Side-chain changes in a minibinder designed against a BLUF domain-containing protein

The target was a BLUF domain-containing protein from Hyphomicrobiales. BLUF domains are flavin-binding sensors of blue light.

Target sequence: MKRIELNRDQQLAPDTCRLIYVSEMTIAGKRPSVARQVSAILEASREFNRRAGITGALLCDLKRFTQVLEGPPHTVKSLYGHIACDSRHKNVTLLEFISVPKREFETWSMAYVVAPPKHVAHYSEQGDGSKSEAELIVDLMRYLLLQRSSN

The site comprised a target helix (Glu133, Leu136, Ile137, Asp139, Leu140, Tyr143), the loop preceding it (Ala115 to Lys131), and nearby residues including Val22, Leu59 and Asp61. The binder, a helical protein of 93 residues, faced it mainly with helices 1 and 2.

Starting binder sequence: SMTEEEKKAKRERLLGLAREFVKAMEQAEKEKDLRTAARLGLRGLRVLLEVSEGAKKDIERARRILKRIIREAEPNPEDAESIRRKLEALGKE

Computed backbone of the complex, before any changes:
């Protein structure tokens, strides 16, 4: 008889949430100027995130930002509110805000995902079934980060 | 409750994600990591099939690459058969 299993059926509130959004970048200019502005965003994000216990990843494809934020629910929600008002993007669309049992990007205060190729990472499948857009984003970002430097 | 504009935007995002998986498949194939290539490609192909509209050329391309990977994997027949079975489950051979 397993009384411990009954206590586990009373789910503990997770202290970690995952938030995913996509937005349209409004940063204008030639590639070097855009790169400098994105680098400044990343640097500011990393310092704040380190202090606030936030981890995640940012994918930028020169048209869109896709960002994953992980951390305490109230901190992530508050940060998202500030991000959504930032004038460097528009049409911010929340794709996911859920409790998660663990972080996917735990070692990064904010990983930067870039699209050019390098790879060595083994791609682990988590089932062969359909995945939501949010799940696909996480899978792709994890794979690309393992191929590329986490800078 | 999604608008037609929101549905279209989501389809375009999913198509873009699937194309990234297909690109990653091609890169893994070039590096001779056929297991990784097949897993990425099968994920991309599933998304392409779910999007369906506007994805016909992408579907054909992903299938062609996966069939090439199966042939390249034949020196390890367990790998080739596993990939073949998963490809058949997603669609017709």
């Amino acid at each position: 008889m397993k009384r411990i299993e009954l206590n586990r059926d009373q789910q503990l509130a997770p202290d970690t949430c995952r938030l995913i959004y996509v937005s349209e970048m409004t940063i204008a200019g030639k590639r070097p100027s855009v790169a400098r502005q994105v680098s400044a965003i990343l640097e500011a994000s990393r310092e704040f995130n380190r202090r606030a216990g936030i981890t995640g990843a940012l994918l930028c494809d020169l048209k869109r930002f896709t960002q994953v934020l992980e951390g305490p629910p109230h901190t992530v929600k508050s940060l998202y509110g500030h991000i959504a008002c930032d004038s460097r993007h528009k049409n911010v669309t929340l794709l996911e805000f859920i409790s998660v049992p663990k972080r996917e990007f735990e070692t990064w205060s904010m990983a930067y995902v870039v699209a050019p190729p390098k790879h060595v990472a083994h791609y682990s499948e988590q089932g062969d079934g359909s995945k939501s857009e949010a799940e696909l984003i996480v899978d792709l970002m994890r794979y690309l980060l393992l191929q590329r430097s986490s800078n | 409750s999604m608008t037609e504009e929101e549905k279209k935007a989501k389809r375009e995002r999913l198509l873009g994600l699937a194309r990234e998986f297909v690109k990653a498949m091609e890169q893994a194939e070039k590096e001779k990591d056929l297991r990784t290539a097949a897993r990425l490609g099968l994920r991309g192909l599933r998304v392409l099939l779910e999007v369906s509209e506007g994805a016909k050329k992408d579907i054909e391309r992903a299938r062609r690459i996966l069939k090439r990977i199966i042939r390249e994997a034949e020196p390890n027949p367990e790998d080739a058969e596993s990939i073949r079975r998963k490809l058949e489950a997603l669609g017709k051979e």

All structures and binding outcomes here were computed, not measured. Each design was made from, and compared with, the parent sequence, meaning the best one up to that point. Mutations always refer to the binder.

Design 1 combined K10H, F21I and K86V. What these mutations did was greatly reduce predicted binding, leaving no reliable model of the complex. In the parent sequence, Lys10 grazed target Glu133, Phe21 in helix 1 lay against target Tyr123, Leu136 and Leu140, and Lys86 in helix 4 formed a salt bridge with target Glu125. Losing the ring or the charge pair could have been costly, but the effects could not be separated.

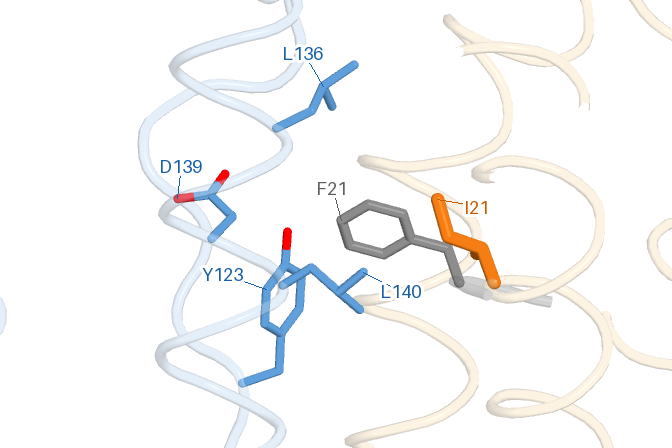
F21I, laid onto the parent's pose, with target Tyr123, Leu136, Asp139 and Leu140; close-ups show the old side chain in gray, the new in orange and target residues in blue. In every panel, a dashed line is a polar contact in that particular model; the text follows the consensus of the predictions, so the two can differ.

Design 2 carried A28L. As a result, much of the predicted affinity was lost, and the binder could not be placed with confidence. Ala28, in helix 1, had only brushed target Tyr143. The larger leucine may have lacked room and pushed the surfaces apart.

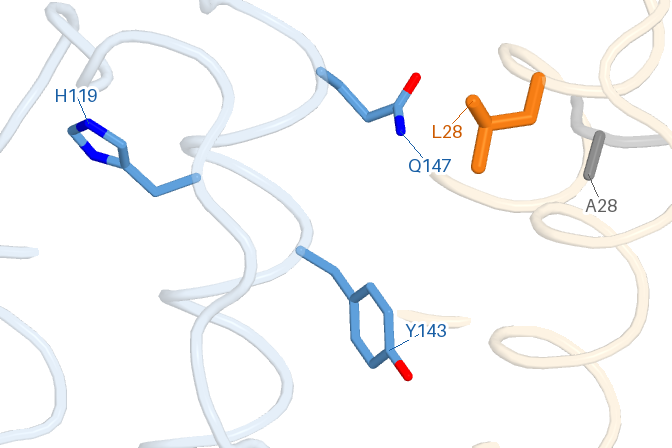
A28L with target His119, Tyr143 and Gln147.

With K86N applied in design 3, predicted binding was reduced. The shorter, neutral asparagine made no lasting target contact, so the salt bridge to target Glu125 disappeared. Binder Phe21 also lost target Tyr123, and binder Glu20 came near the like charge of target Asp61, although binder Arg39 gained a hydrogen bond to the Tyr123 backbone. The charge pair seemed to help steady this parent's pose.

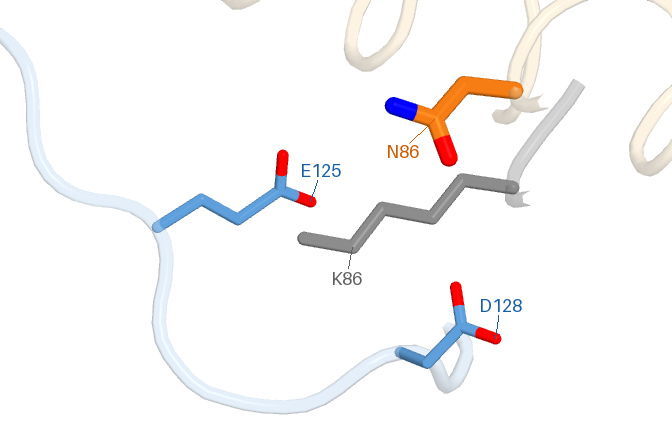
K86N with target Glu125 and Asp128.

In design 4, E20M, F21W and L42F together strengthened predicted binding. Glu20, in helix 1, had rested on target Leu140; methionine kept that contact and reached target Leu59, Asp61 and Ala115, plausibly because a flexible, uncharged chain suits a largely nonpolar patch with an acidic edge. Trp21 retained target Tyr123 and Leu140 and exchanged Leu136 for Asp139 and Tyr143, spreading its larger ring between loop and helix. Position 42, in helix 2, had no stable target contact before or after. Binder Ala24 also shifted from target Tyr143 to Pro117. No single mutation could be credited, and all three were carried forward in the new parent sequence.

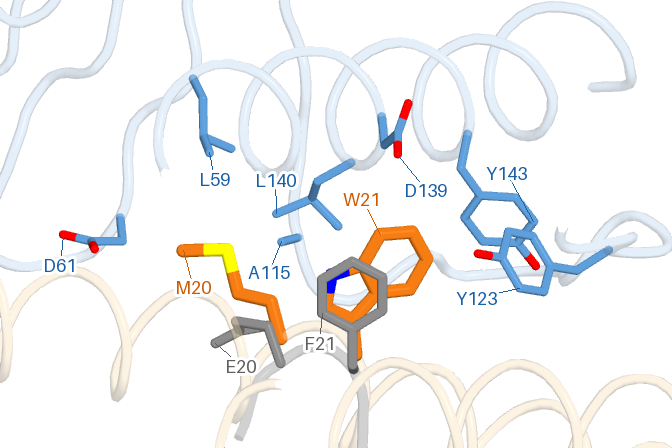
F21W and E20M with target Leu59, Asp61, Ala115, Tyr123, Asp139, Leu140 and Tyr143.

After W21L in design 5, the binder was predicted to hold the target far more loosely than the parent sequence did. Leucine kept target Leu140 but no longer reached Tyr123, Asp139 or Tyr143, and binder Arg43 lost contact with target Lys131 and Leu136. Hydrophobicity alone was apparently insufficient at position 21, where a broad aromatic ring could span the site.

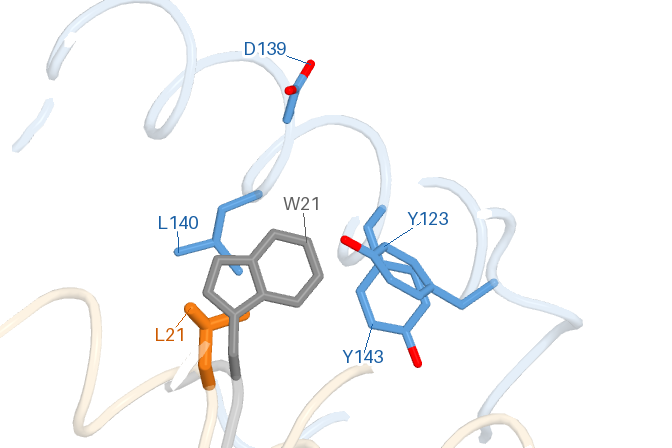
W21L with target Tyr123, Asp139, Leu140 and Tyr143.

Design 6 introduced R13L, Q27R and E50W. Their effect was to cut predicted binding sharply, and no dependable pose emerged. In helix 1, Arg13 had lain against target Val22 and formed a salt bridge with Glu133, while Gln27 had hydrogen-bonded to the backbone of target Lys118. Glu50, in helix 2, had hydrogen-bonded to target Ser130. Leucine could not pair with an acid, and Arg27 would have put a positive charge beside a lysine, but the share of each mutation was unknown.

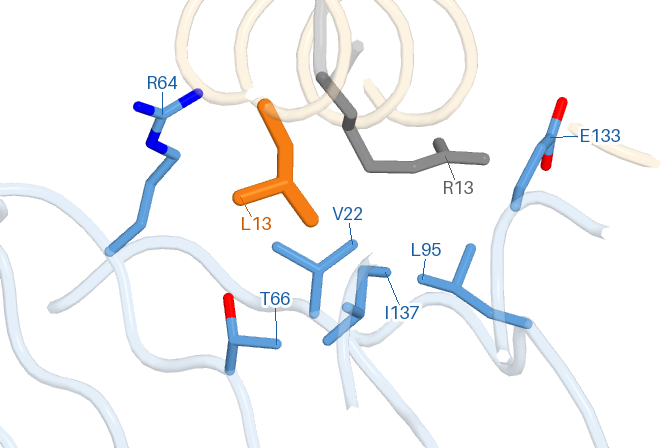
R13L with target Val22, Arg64, Thr66, Leu95, Glu133 and Ile137.

Design 7 carried L40E, as a result of which predicted affinity fell steeply and the binder's placement became uncertain. Leu40, in helix 2, had sat against target Tyr123 and Tyr143. A carboxylate confined by those rings would give up water without gaining a countercharge, which probably explained the loss.

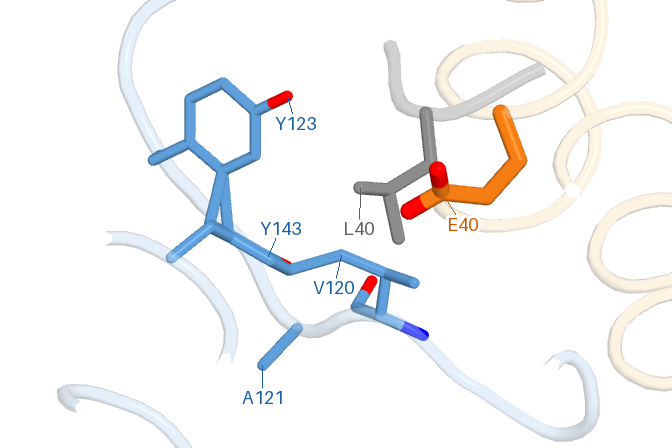
L40E with target Val120, Ala121, Tyr123 and Tyr143.

With E31T applied in design 8, predicted binding was roughly maintained. Glu31, in helix 1, had touched target His119 and Val120 and hydrogen-bonded to the Val120 backbone, whereas threonine only skimmed Val120. These loop contacts therefore appeared dispensable. The parent sequence was retained.

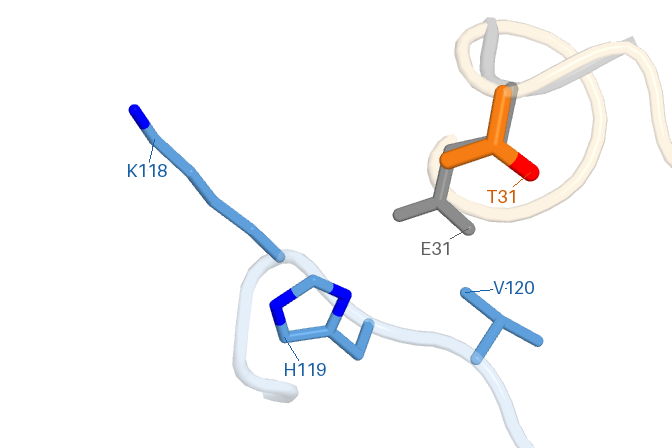
E31T with target Lys118, His119 and Val120.

In design 9, L14R, L17F and A24Q greatly weakened predicted binding and yielded no trustworthy complex. All three lay in helix 1, where Leu14 had contacted target Glu133, Leu17 had met Ile137, and Ala24 had met Pro117. Every replacement was larger, so crowding was a possible cause, and any attraction between Arg14 and Glu133 was evidently not enough to compensate.

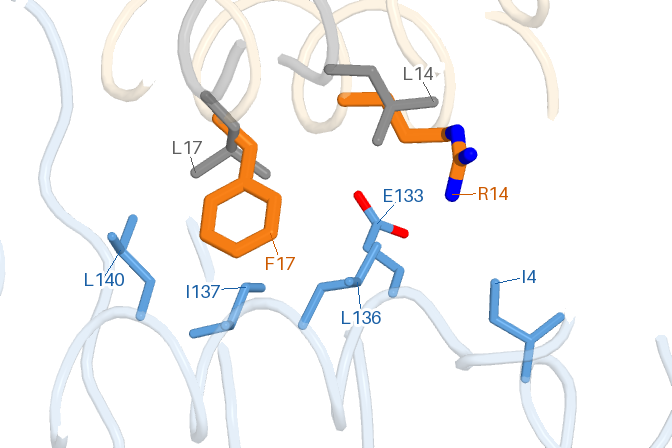
L17F and L14R with target Ile4, Glu133, Leu136, Ile137 and Leu140.

After M20S in design 10, the modelled hold on the target was looser than that of the parent sequence. Serine still touched target Leu140 but fell short of Leu59, Asp61 and Ala115, and binder Arg43 lost target Leu136. Serine is uncharged too, so the result suggested that methionine offered useful reach and nonpolar surface beyond simply removing the original glutamate's charge.

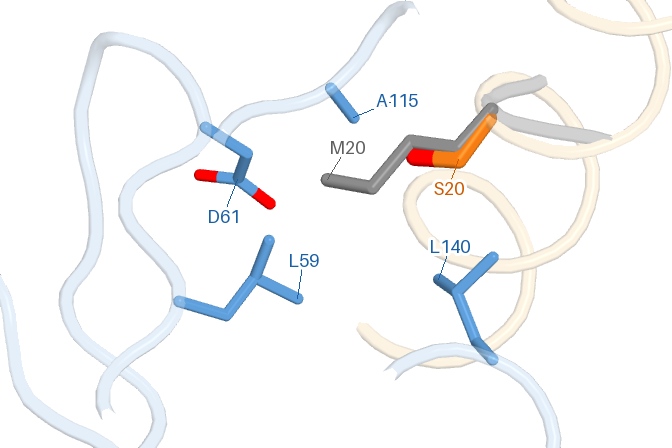
M20S with target Leu59, Asp61, Ala115 and Leu140.

Design 11 carried K86E. What this charge reversal did was leave predicted binding about as it was, and it was not kept. In this parent sequence, Lys86 no longer paired with target Glu125 and merely grazed Asp128; glutamate made no persistent contact. The contrast with K86N suggested that the lysine mattered only while it was engaged in a salt bridge.

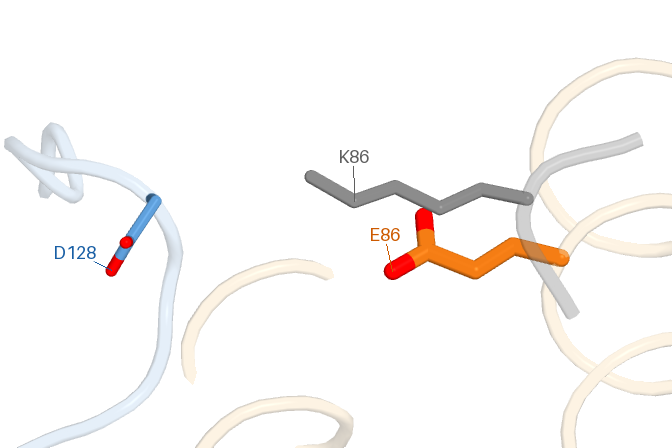
K86E with target Asp128.

Design 12 combined L14F, L40I and E50L. As a result, a large part of the predicted affinity was lost, along with any well-defined pose. The mutations altered the contacts of binder Leu14 with target Glu133, Leu40 with Tyr123 and Tyr143, and Glu50 with Ser130. Phenylalanine adds bulk, isoleucine branches closer to the backbone than leucine, and leucine cannot form a side-chain hydrogen bond. Any of these could have contributed.

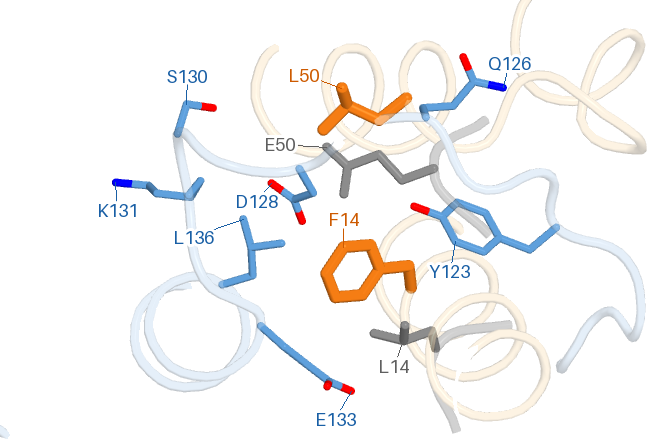
L14F and E50L with target Tyr123, Gln126, Asp128, Ser130, Lys131, Glu133 and Leu136.

With D33W applied in design 13, predicted binding was severely reduced, and no credible complex was obtained. Asp33, in the loop between binder helices 1 and 2, had hydrogen-bonded to target His122. Tryptophan removed that acceptor and added considerable bulk. Because aspartate often stabilizes the start of a helix, the binder's own shape may also have suffered.

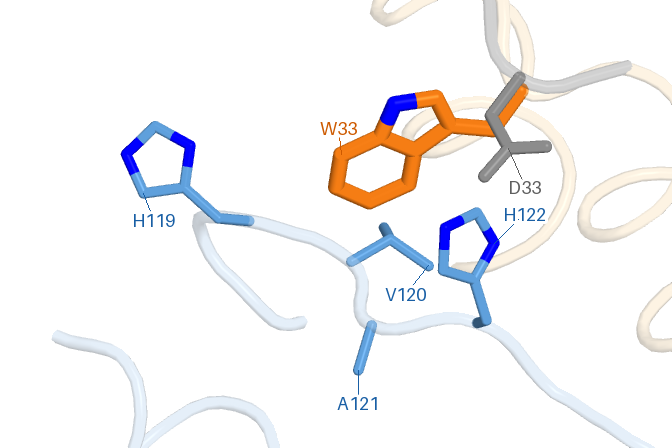
D33W, laid onto the parent's pose, with target His119, Val120, Ala121 and His122.

In design 14, W21I, T36I and D58E markedly weakened predicted binding and left the pose unresolved. Trp21 had bridged the target's loop and helix, Thr36 in helix 2 had touched target His122, and Asp58 in helix 3 had no regular target contact. Given the result of W21L, loss of the ring was a likely cause, though it was not isolated here.

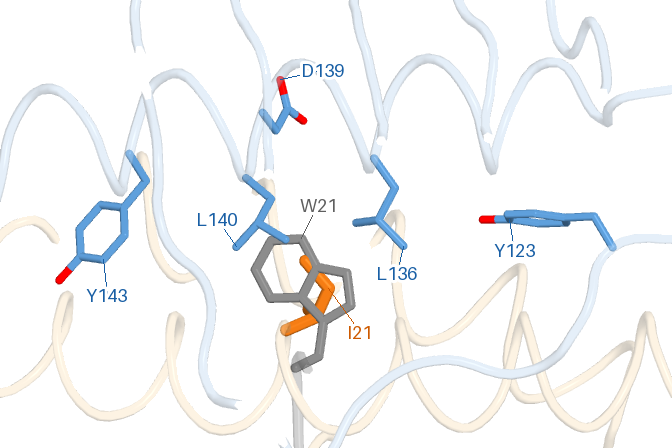
W21I with target Tyr123, Leu136, Asp139, Leu140 and Tyr143.

After E50M in design 15, the binder was expected to hold the target about as tightly as the parent sequence, which was retained. The hydrogen bond to target Ser130 gave way to glancing contacts with Lys131 and Leu136, while binder Arg43 gained a hydrogen bond to target Tyr123. Loss of the Ser130 bond alone was thus unlikely to explain designs 6 and 12.

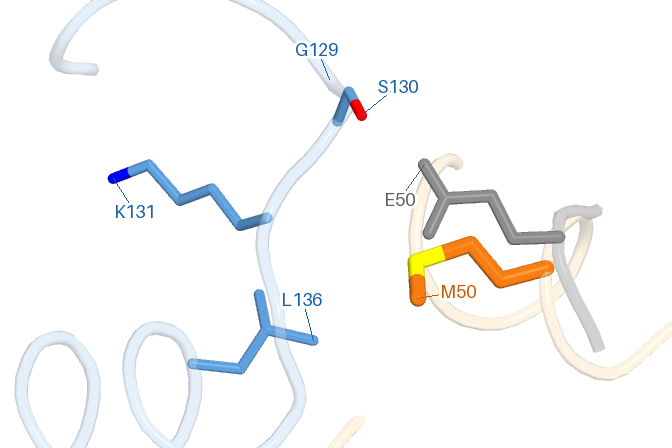
E50M with target Gly129, Ser130, Lys131 and Leu136.

Design 16 introduced L14E, D33L and R43V. What they did was lower predicted binding drastically, with no reliable pose. Glu14 would have faced the like charge of target Glu133, and Leu33 could not hydrogen-bond to target His122. Arg43, in helix 2, had formed a salt bridge with target Glu125 and lain along Lys131 and Leu136; valine had neither its charge nor its length. Each change was a plausible liability.

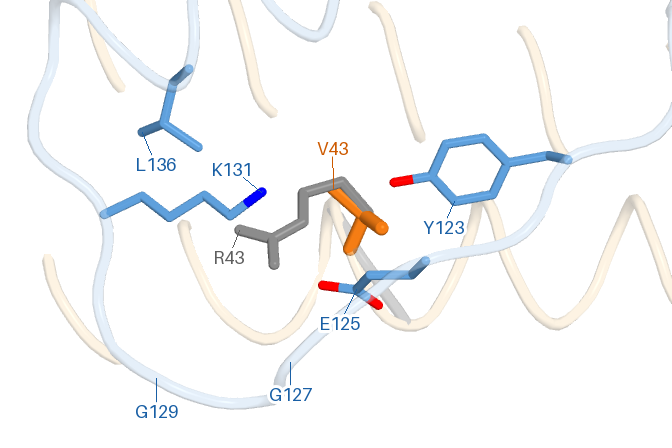
R43V, laid onto the parent's pose, with target Tyr123, Glu125, Gly127, Gly129, Lys131 and Leu136.

Design 17 combined W21I, E31K and R43T. In consequence, predicted affinity dropped greatly, and the complex could not be modelled with confidence. The binder gave up both the ring that met the target tyrosines and the arginine that paired with target Glu125. Position 31 had tolerated threonine, but lysine beside target His119 and Val120 was not tested alone, so its part remained unclear.

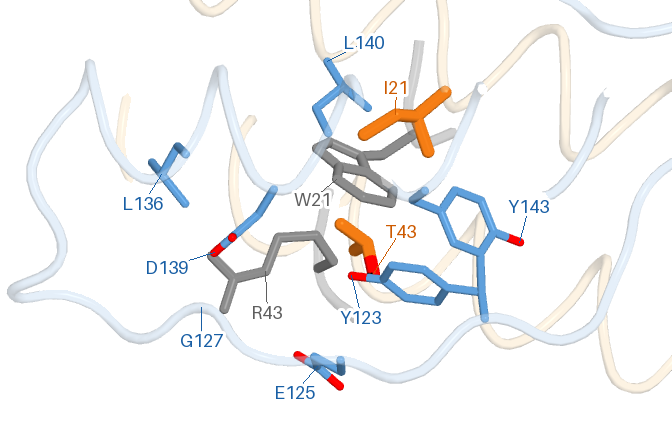
R43T and W21I with target Tyr123, Glu125, Gly127, Leu136, Asp139, Leu140 and Tyr143.

With V47I applied in design 18, predicted binding was enhanced, and this design became the parent sequence. Both valine and isoleucine, in helix 2, rested against target Leu136, while binder Arg43 drew away from target Lys131 and Leu136. The extra carbon may have improved the nonpolar fit, although the contacts alone did not explain the gain.

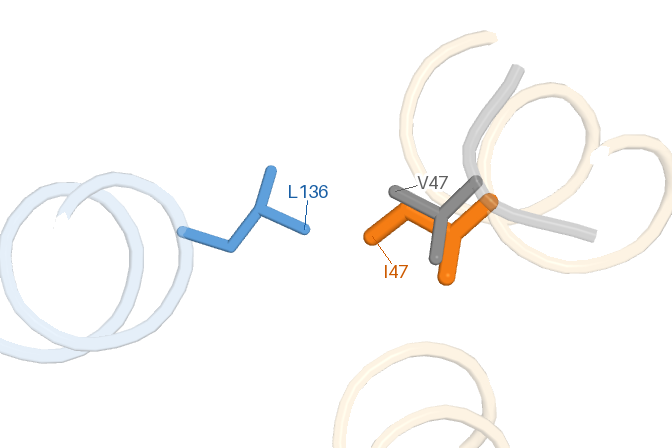
V47I with target Leu136.

Design 18 was the best overall. It carried E20M, F21W, L42F and V47I, had a confidently modelled interface, and was predicted to bind far better than the starting design. In its model, binder Arg43 formed a salt bridge with target Asp139, and binder Lys86 again paired with target Glu125.

Final binder sequence: SMTEEEKKAKRERLLGLARMWVKAMEQAEKEKDLRTAARLGFRGLRILLEVSEGAKKDIERARRILKRIIREAEPNPEDAESIRRKLEALGKE

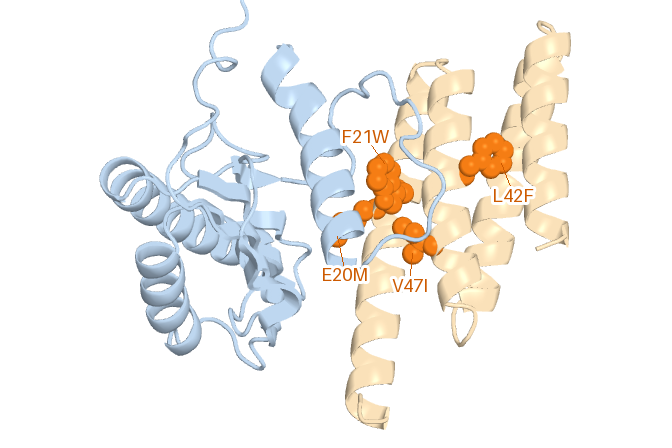
The whole final complex, with the target in pale blue, the binder in pale orange and side chains that differ from the start as orange spheres.

Taken together, the predictions favored a nonpolar center on binder helices 1 and 2. This meant a large aromatic residue at position 21 spanning target Tyr123, Leu140 and Tyr143, a long uncharged chain at 20 reaching Leu59 and Ala115, leucine at 40 against the tyrosines, and isoleucine at 47 against Leu136. Around that center, they supported keeping Arg13 and Arg43 near the target's acidic residues, along with Leu14, Leu17, Ala24 and Gln27, although these were changed only in combinations. Positions 31 and 50 each tolerated a substitution, and the value of Lys86 seemed to depend on the pose. The predictions argued against an aliphatic residue at 21, a short polar one at 20, an acid at 40, and added bulk in place of Ala28 or Asp33.